Reading a nanobody's interface with a TetR-like domain, round by round

The target is a TetR-like C-terminal domain-containing protein from Catenibacterium sp., and the sequence used may be just one domain of it.

Target sequence: MNEFDEDMSIDFKSSLTQTLNSLKKYETFVEQACLIDGQNSLKEHMLYHCIAFDLKWHEHCIGEPLSKELKFATLYHTNASHSMVLQWILDGMKEPIDELVDNINHMRYLGLKDLLKDHSPYR

The binder is a 116-residue nanobody (VHH), numbered sequentially along its chain rather than by an antibody scheme.

Starting sequence: EVQLVESGGGLVQAGGSLRLSCAASGSIVSDYPMGWYRQAPGKQRVVVASIFTSGGTKYSNSVKGRFTISRDNAKNTVYLQMNSLKPEDTAVYYCWLFKSYFNEYWGQGTQVTVSS

Predicted starting complex, target first:
């Protein structure tokens, strides 16, 4: 019961931290690419990839295919997280990665706890 | 580079057992969440069993009580023990490892066929 919460929270935070470190490793390229708008832009490809991943991640945590309601909630929170990461990129990646990760995780915790219940990967 | 190699699939009669193995290289299996997914003919690939870095597990309702996911850190391998197999379990089984949003890995898949 409480074991599930601890397990999945560590895995999510570690995954997001590694992702943000990868973006920072290529900071100059990523910043310039994210100034480009329109179809096939880097930021648009990142969003669709993160959506596909978050849907699979929640399926993995629940152990079942997602309901329609949970798919919508997943998309909602993926879009919000993507916007906050994009803002971080365009502001020059100044905010410490661990702080950004903790903030995103906490927003998902508050927003998804009633839908995911004991399967939630956010704490 | 992470590589995942599944083995242990095959043909088995209903009621029988198989153990699938997913041997990892380029990554330590206890450091990342992993899982088994399956894809039956004409269907989507769906989760079967999940294992998290702490060792916690989740199972789909269709396999709960019959299948067990486990890992052997010394062999860097994740297993799926499948008991009381049914024809409905016939599928290609895939191993999955998740490092980060941009670093996920799949095995090539191993066929499991359960005859009635």
């Amino acid at each position: 019961m409480n074991e599930f919460d601890e397990d999945m929270s560590i895995d999510f935070k570690s995954s997001l931290t590694q992702t943000l470190n990868s973006l920072k490793k290529y900071e100059t390229f990523v910043e310039q690419a994210c100034l480009i708008d329109g179809q096939n832009s880097l930021k648009e490809h990142m969003l669709y990839h993160c959506i596909a991943f978050d849907l699979k991640w929640h399926e993995h945590c629940i152990g079942e295919p997602l309901s329609k309601e949970l798919k919508f909630a997943t998309l909602y929170h993926t879009n919000a997280s993507h916007s906050m990461v994009l803002q971080w990129i365009l502001d020059g990646m100044k905010e410490p990665i661990d702080e950004l990760v903790d903030n995103i995780n906490h927003m998902r915790y508050l927003g998804l706890k009633d839908l995911l219940k004991d399967h939630s990967p956010y704490r | 580079e992470v590589q995942l190699v599944e083995s242990g699939g095959g043909l088995v009669q209903a009621g029988g057992s198989l153990r699938l193995s997913c041997a990892a290289s380029g990554s330590i299996v206890s450091d990342y969440p992993m899982g088994w997914y399956r894809q039956a003919p004409g269907k989507q690939r769906v989760v079967v069993a999940s294992i998290f870095t702490s060792g916690g597990t989740k199972y789909s309702n269709s396999v709960k009580g019959r299948f067990t996911i486990s890992r052997d850190n010394a062999k860097n391998t994740v297993y799926l023990q499948m008991n009381s197999l049914k024809p409905e379990d016939t599928a290609v089984y895939y191993c999955w490892l998740f490092k980060s949003y941009f670093n996920e890995y799949w095995g090539q898949g191993t066929q499991v066929t359960v005859s009635s």

The site was mostly helical, spanning roughly target residues F4 to L23 and H49 to P65, with R108 and H119 also involved. The nanobody met it with all its CDRs and part of its framework. Every structure and outcome here was computed, and none was measured at the bench. Each round was built on the running best and compared with it.

Round 1 made S54→L in CDR2, and this binder was predicted to underperform the running best. The serine had hydrogen-bonded to target D7 and rested against it. Leucine kept the packing but could bond only through its backbone. Binder T53 and G55 gained backbone bonds to D7, while binder K58 left target F4. Losing a hydroxyl beside an acid may have been the cost in this setting.

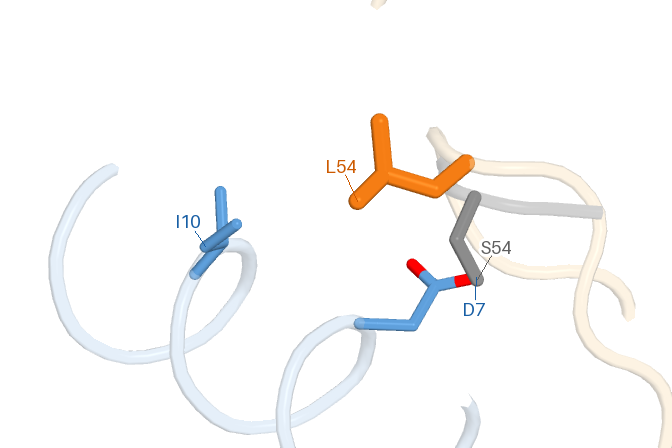
S54→L near target D7 and I10, with the old side chain gray, the new one orange and target residues blue. The close-ups each come from a single predicted structure, whose polar contacts are dashed; the text goes by what most predictions agree on, which may be fewer bonds.

Round 2 tried G56→K, also in CDR2, and the variant was expected to bind about as tightly as the running best. Glycine had made no steady contact. Lysine lay against target M8, but binder K58 again lost target F4, so one contact may simply have been traded for another. The starting design stayed in place.

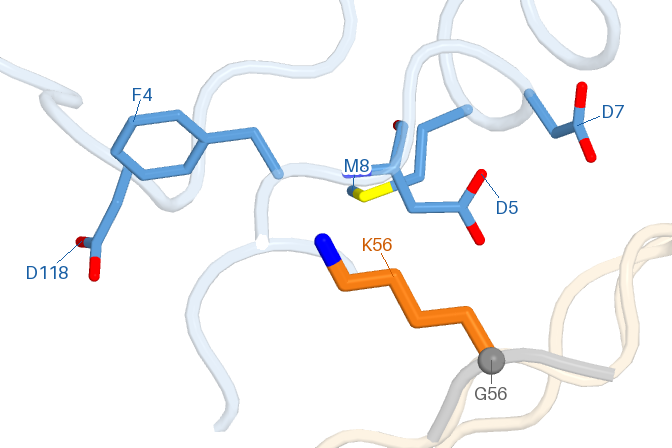
G56→K with target F4, D5, D7, M8 and D118.

In round 3, swapping in F52→S left a far weaker predicted binder, which could not be placed on the target with confidence. This CDR2 phenylalanine had sat among target M8, D11, W57, H60 and C61, bridging both helical stretches. A small polar serine presumably could not cover that largely hydrophobic and aromatic patch.

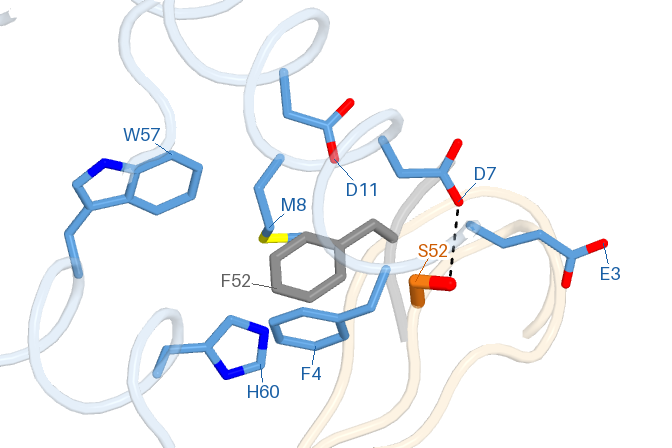
F52→S among target F4, D7, M8, D11, W57 and H60.

Round 4's Y32→L, in CDR1, yielded a binder modelled to grip far less firmly, again without a reliable pose. The tyrosine had only grazed target Q18, so its contacts do not explain a loss that large.

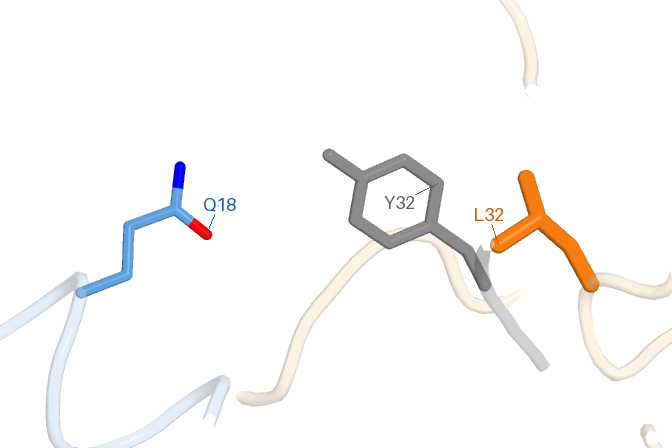
Y32→L beside target Q18.

With F52→V + S54→Y + G56→P + F98→L in place for round 5, predicted binding was far worse, and no convincing complex emerged. The set shrank binder F52 and also CDR3's F98, which had packed against target S15, F53 and W57. It put a bulky ring beside target D7 and a rigid proline into CDR2 as well. Any of these could have hurt, and their effects cannot be separated.

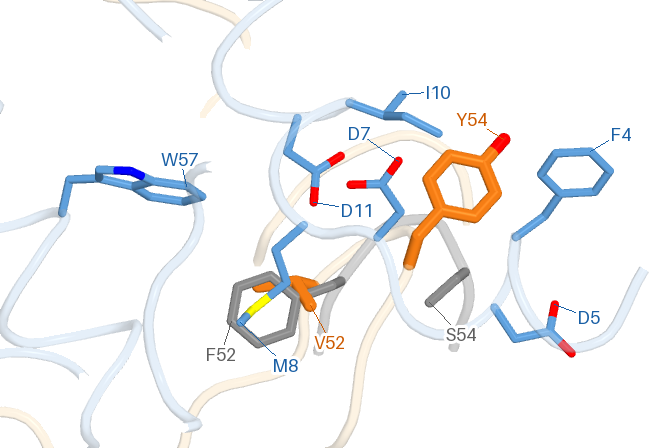
F52→V and S54→Y near target D7, M8, I10, D11 and W57.

Round 6 combined T53→S + S54→L + G56→K + K99→Q, and this binder was predicted to outperform the running best. Binder S53 kept threonine's hydrogen bonds to target D11, gave up the packing there and added a backbone bond to target D7. Binder L54, G55 and K56 also bonded to D7 through their backbones, and the new lysine lay across target F4, D7 and M8. In CDR3, Q99 only brushed target S15 and Q18, as lysine had.

CDR2 seemed to have settled around the D7 carboxylate, a good acceptor for backbone NH groups. No single replacement can take the credit, and neither S54→L nor G56→K had helped alone. The whole set was carried forward.

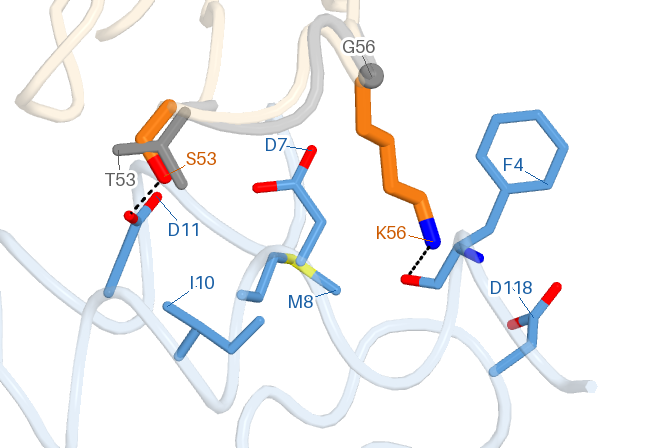
T53→S and G56→K with target F4, D7, M8, I10 and D11.

Round 7's S100→G variant, in CDR3, was expected to bind about as tightly as the running best. Serine had packed against target Q18, whereas glycine made only glancing contact with target S15, Q18, T19 and F53. Binder F102 shifted from target L23 to M46. The serine side chain apparently contributed little, but with no gain from removing it, it stayed.

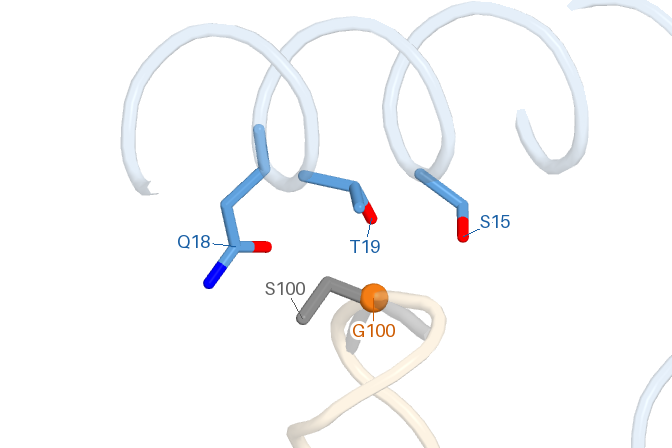
S100→G near target S15, Q18 and T19.

Swapping in G35→S in round 8 gave a stronger predicted binder. This CDR1 glycine had scarcely reached target H60, and serine now hydrogen-bonded to it. Binder M34 and Y37 gave up their own bonds to H60, with Y37 turning to target E59. Binder K56 also gained a salt bridge to target D5, and binder Q99 a backbone bond to target Q18. A short hydroxyl seems to have suited the histidine, reaching it without crowding it. This became the running best.

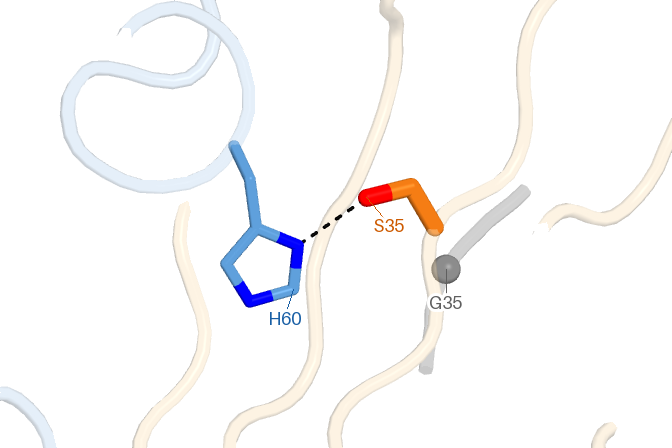
G35→S beside target H60.

Round 9's reversion, L54→S, yielded a binder modelled to grip less firmly. Serine still touched target D7 but lacked the backbone bond that leucine had made. Further away, binder Q99 lost its bond to target Q18 and binder W96 left target F53. The preference was the opposite of round 1, which suggests that this position depended on the residues around it. Leucine was kept.

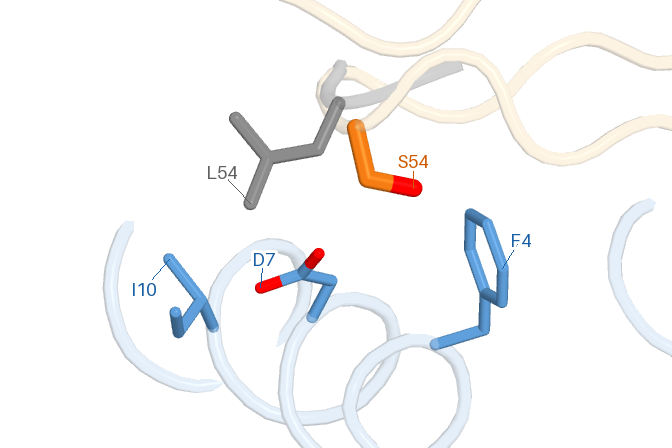
L54→S near target F4, D7 and I10.

With S35→F + Q99→V + S100→P + E104→L in round 10, predicted binding was far worse, and the binder found no dependable pose. Phenylalanine could not make serine's bond to target H60, and leucine could not keep the salt bridge from CDR3's E104 to target K56. Valine and proline may also have reshaped the loop where it met target Q18. The blame cannot be assigned to any one of them.

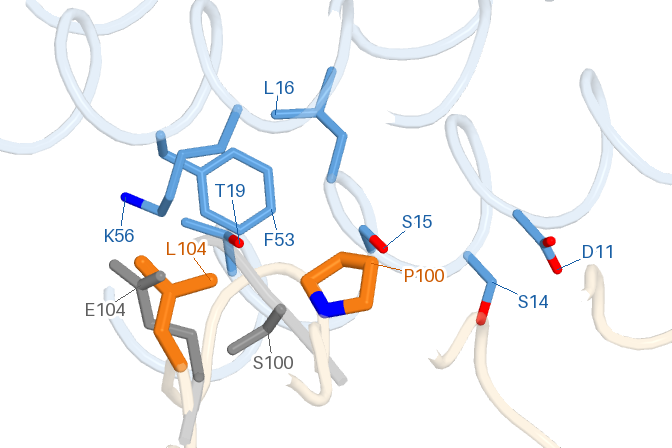
S100→P and E104→L laid onto the earlier design's pose, near target S15, L16, T19, F53 and K56.

Round 11 introduced Y32→E, and this binder was predicted to outperform the running best. Tyrosine's faint contact with target Q18 disappeared, and glutamate made no steady contact of its own. The only gain was binder K58 packing against target H119. The contacts explain neither this result nor the contrast with leucine in round 4, though an indirect effect on loop shape is possible. E32 was carried forward.

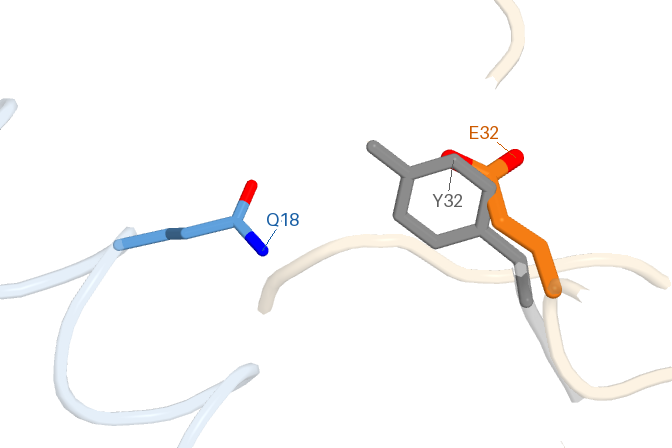
Y32→E beside target Q18.

Round 12's S100→Y variant was expected to bind far less tightly, and no trustworthy placement was found for it. Serine had sat directly against target Q18. Since glycine had been tolerated here, the likeliest reading is that a large ring had no room against the target helix.

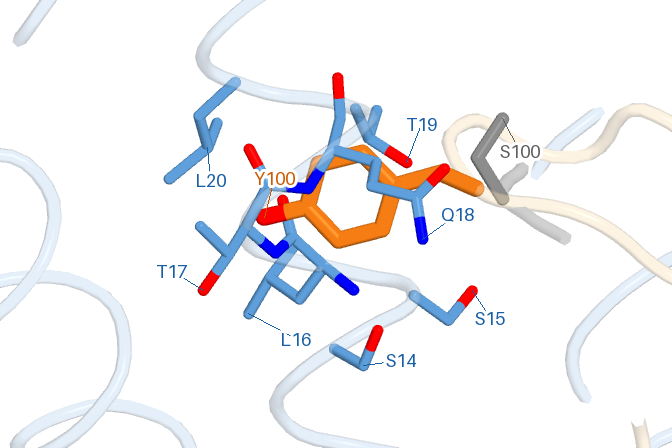
S100→Y laid onto the earlier design's pose, along target S14 to L20.

In round 13, swapping in Y101→F left a far weaker predicted binder. This CDR3 tyrosine had nestled among target L16, T19, C50, F53 and D54, with a hydrogen bond to D54. Phenylalanine kept most of that packing and the backbone bonds to target T19 and H49, and even added contact with target F12 and S15, but it lost D54 entirely. The two residues differ only by a hydroxyl, which was probably needed to satisfy an aspartate in an otherwise greasy pocket.

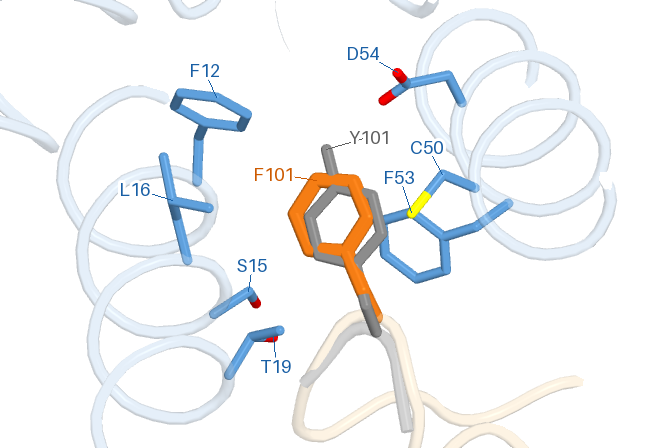
Y101→F among target F12, S15, L16, T19, C50, F53 and D54.

Round 14 repeated L54→S, now with E32 present, and yielded a binder modelled to grip about as firmly as the running best. Serine made no steady contact, and binder K56 also let go of target D7. Those losses do not account for an even result. Leucine stayed, but its advantage evidently did not hold in every background.

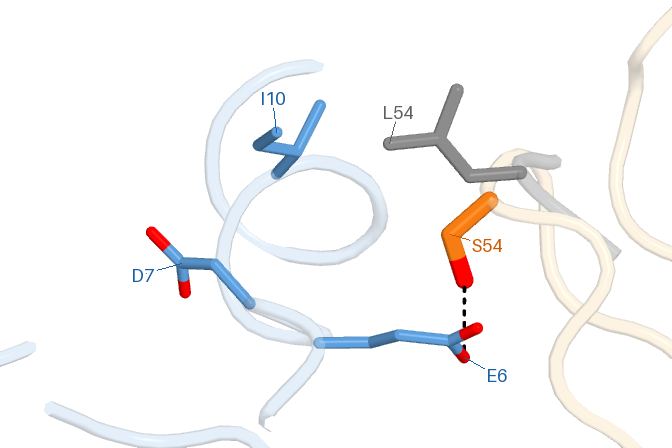
L54→S near target E6, D7 and I10.

With S35→N in place for round 15, predicted binding was worse. Asparagine still hydrogen-bonded to target H60 and now pressed against it too, while binder K58 lost its packing on target H119. A hydrogen bond alone was apparently not enough, and the larger side chain may have crowded the histidine.

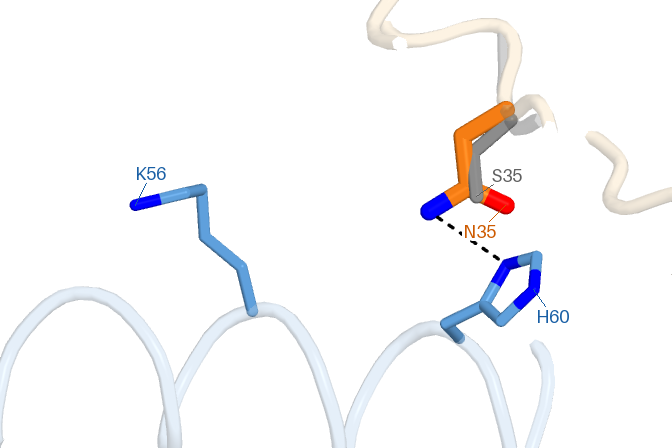
S35→N with target K56 and H60.

Round 16 tried S35→Y, and this binder was predicted to underperform the running best by a wide margin. Tyrosine packed against target H60 without serine's hydrogen bond. In the binder framework, Y37 and V47 moved from target E59 to H60, and V46 lost target P65. The ring seems to have forced the neighbouring framework out of its earlier fit.

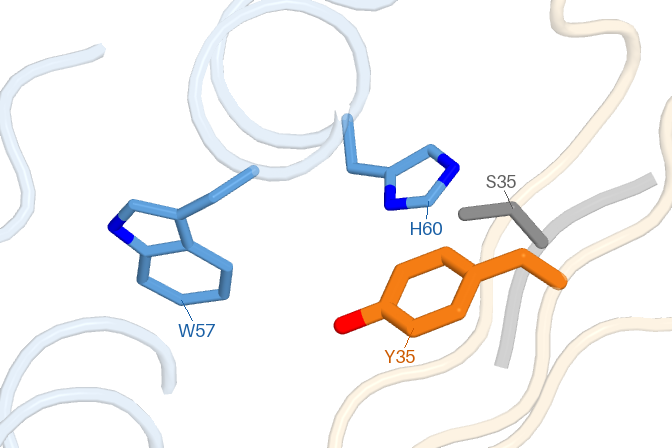
S35→Y beside target W57 and H60.

Round 17's S35→I variant was expected to bind less tightly than the running best. Isoleucine touched target H60 but had no polar group to offer it. Binder S50 exchanged its bond to the H60 backbone for one to the side chain, and binder F52 lost target C61. As with asparagine and tyrosine, the position seemed to have little room for anything larger than serine.

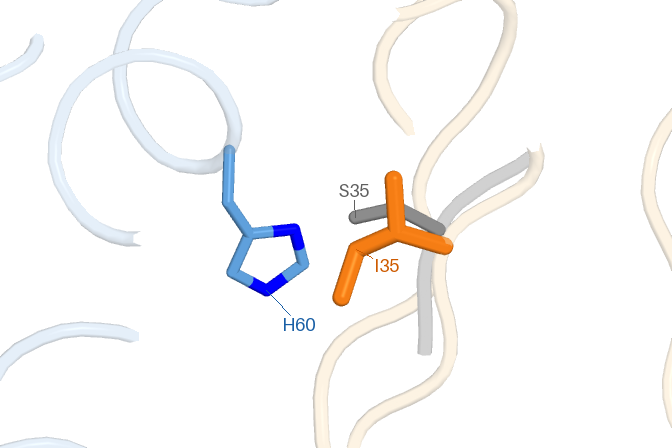
S35→I beside target H60.

Swapping in Y59→N in round 18 left an about equally good predicted binder. This CDR2 tyrosine had only skimmed target I62 and G63, and asparagine skimmed just G63. Binder K58 gained a hydrogen bond to the backbone of target C61, and binder S60 one to target E64, with no net benefit. The position looked peripheral, and tyrosine was retained.

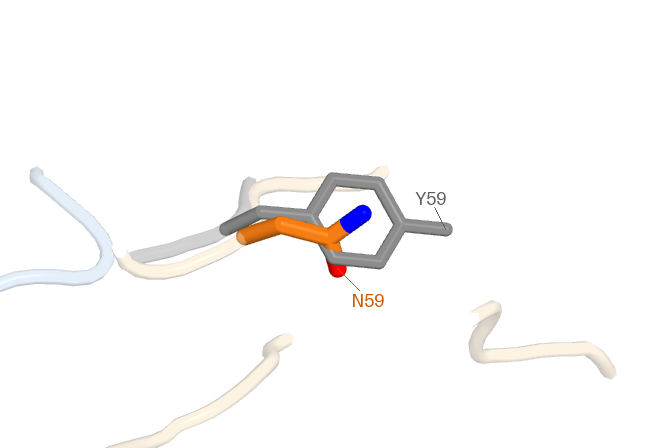
Y59→N, with no target residue close enough to be drawn.

The overall best was the round 11 design, carrying Y32→E + G35→S + T53→S + S54→L + G56→K + K99→Q. It was predicted to bind far better than the start, with a confidently modelled interface.

Final sequence: EVQLVESGGGLVQAGGSLRLSCAASGSIVSDEPMSWYRQAPGKQRVVVASIFSLGKTKYSNSVKGRFTISRDNAKNTVYLQMNSLKPEDTAVYYCWLFQSYFNEYWGQGTQVTVSS

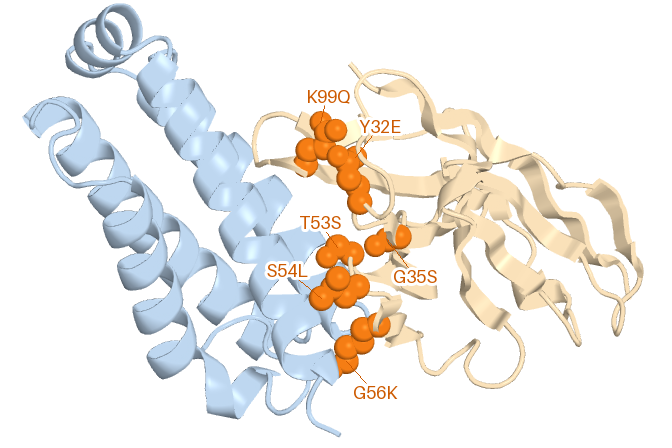
The whole final complex, with the target pale blue, the binder pale orange and side chains that differ from the start as orange spheres.

For this target, the predictions favor a binder anchored by aromatic side chains: phenylalanine at 52 against target M8, W57, H60 and C61, and tyrosine at 101 with its hydroxyl reaching target D54. They favor a small hydroxyl at binder position 35 for target H60, and serine or glycine at 100. In CDR2, binder S53, L54 and K56 worked as a set around target D7 and D11, although leucine's value varied with context. Glutamate was preferred at binder position 32, for reasons the contacts leave open.

Binder F98 against target F53 and W57, and the salt bridge from binder E104 to target K56, persisted in the best model and seem worth keeping, though neither was tested alone. The predictions argue against a small polar residue at binder position 52, dropping the hydroxyl at 101, going larger than serine at 35, a bulky ring at 100 and leucine at 32.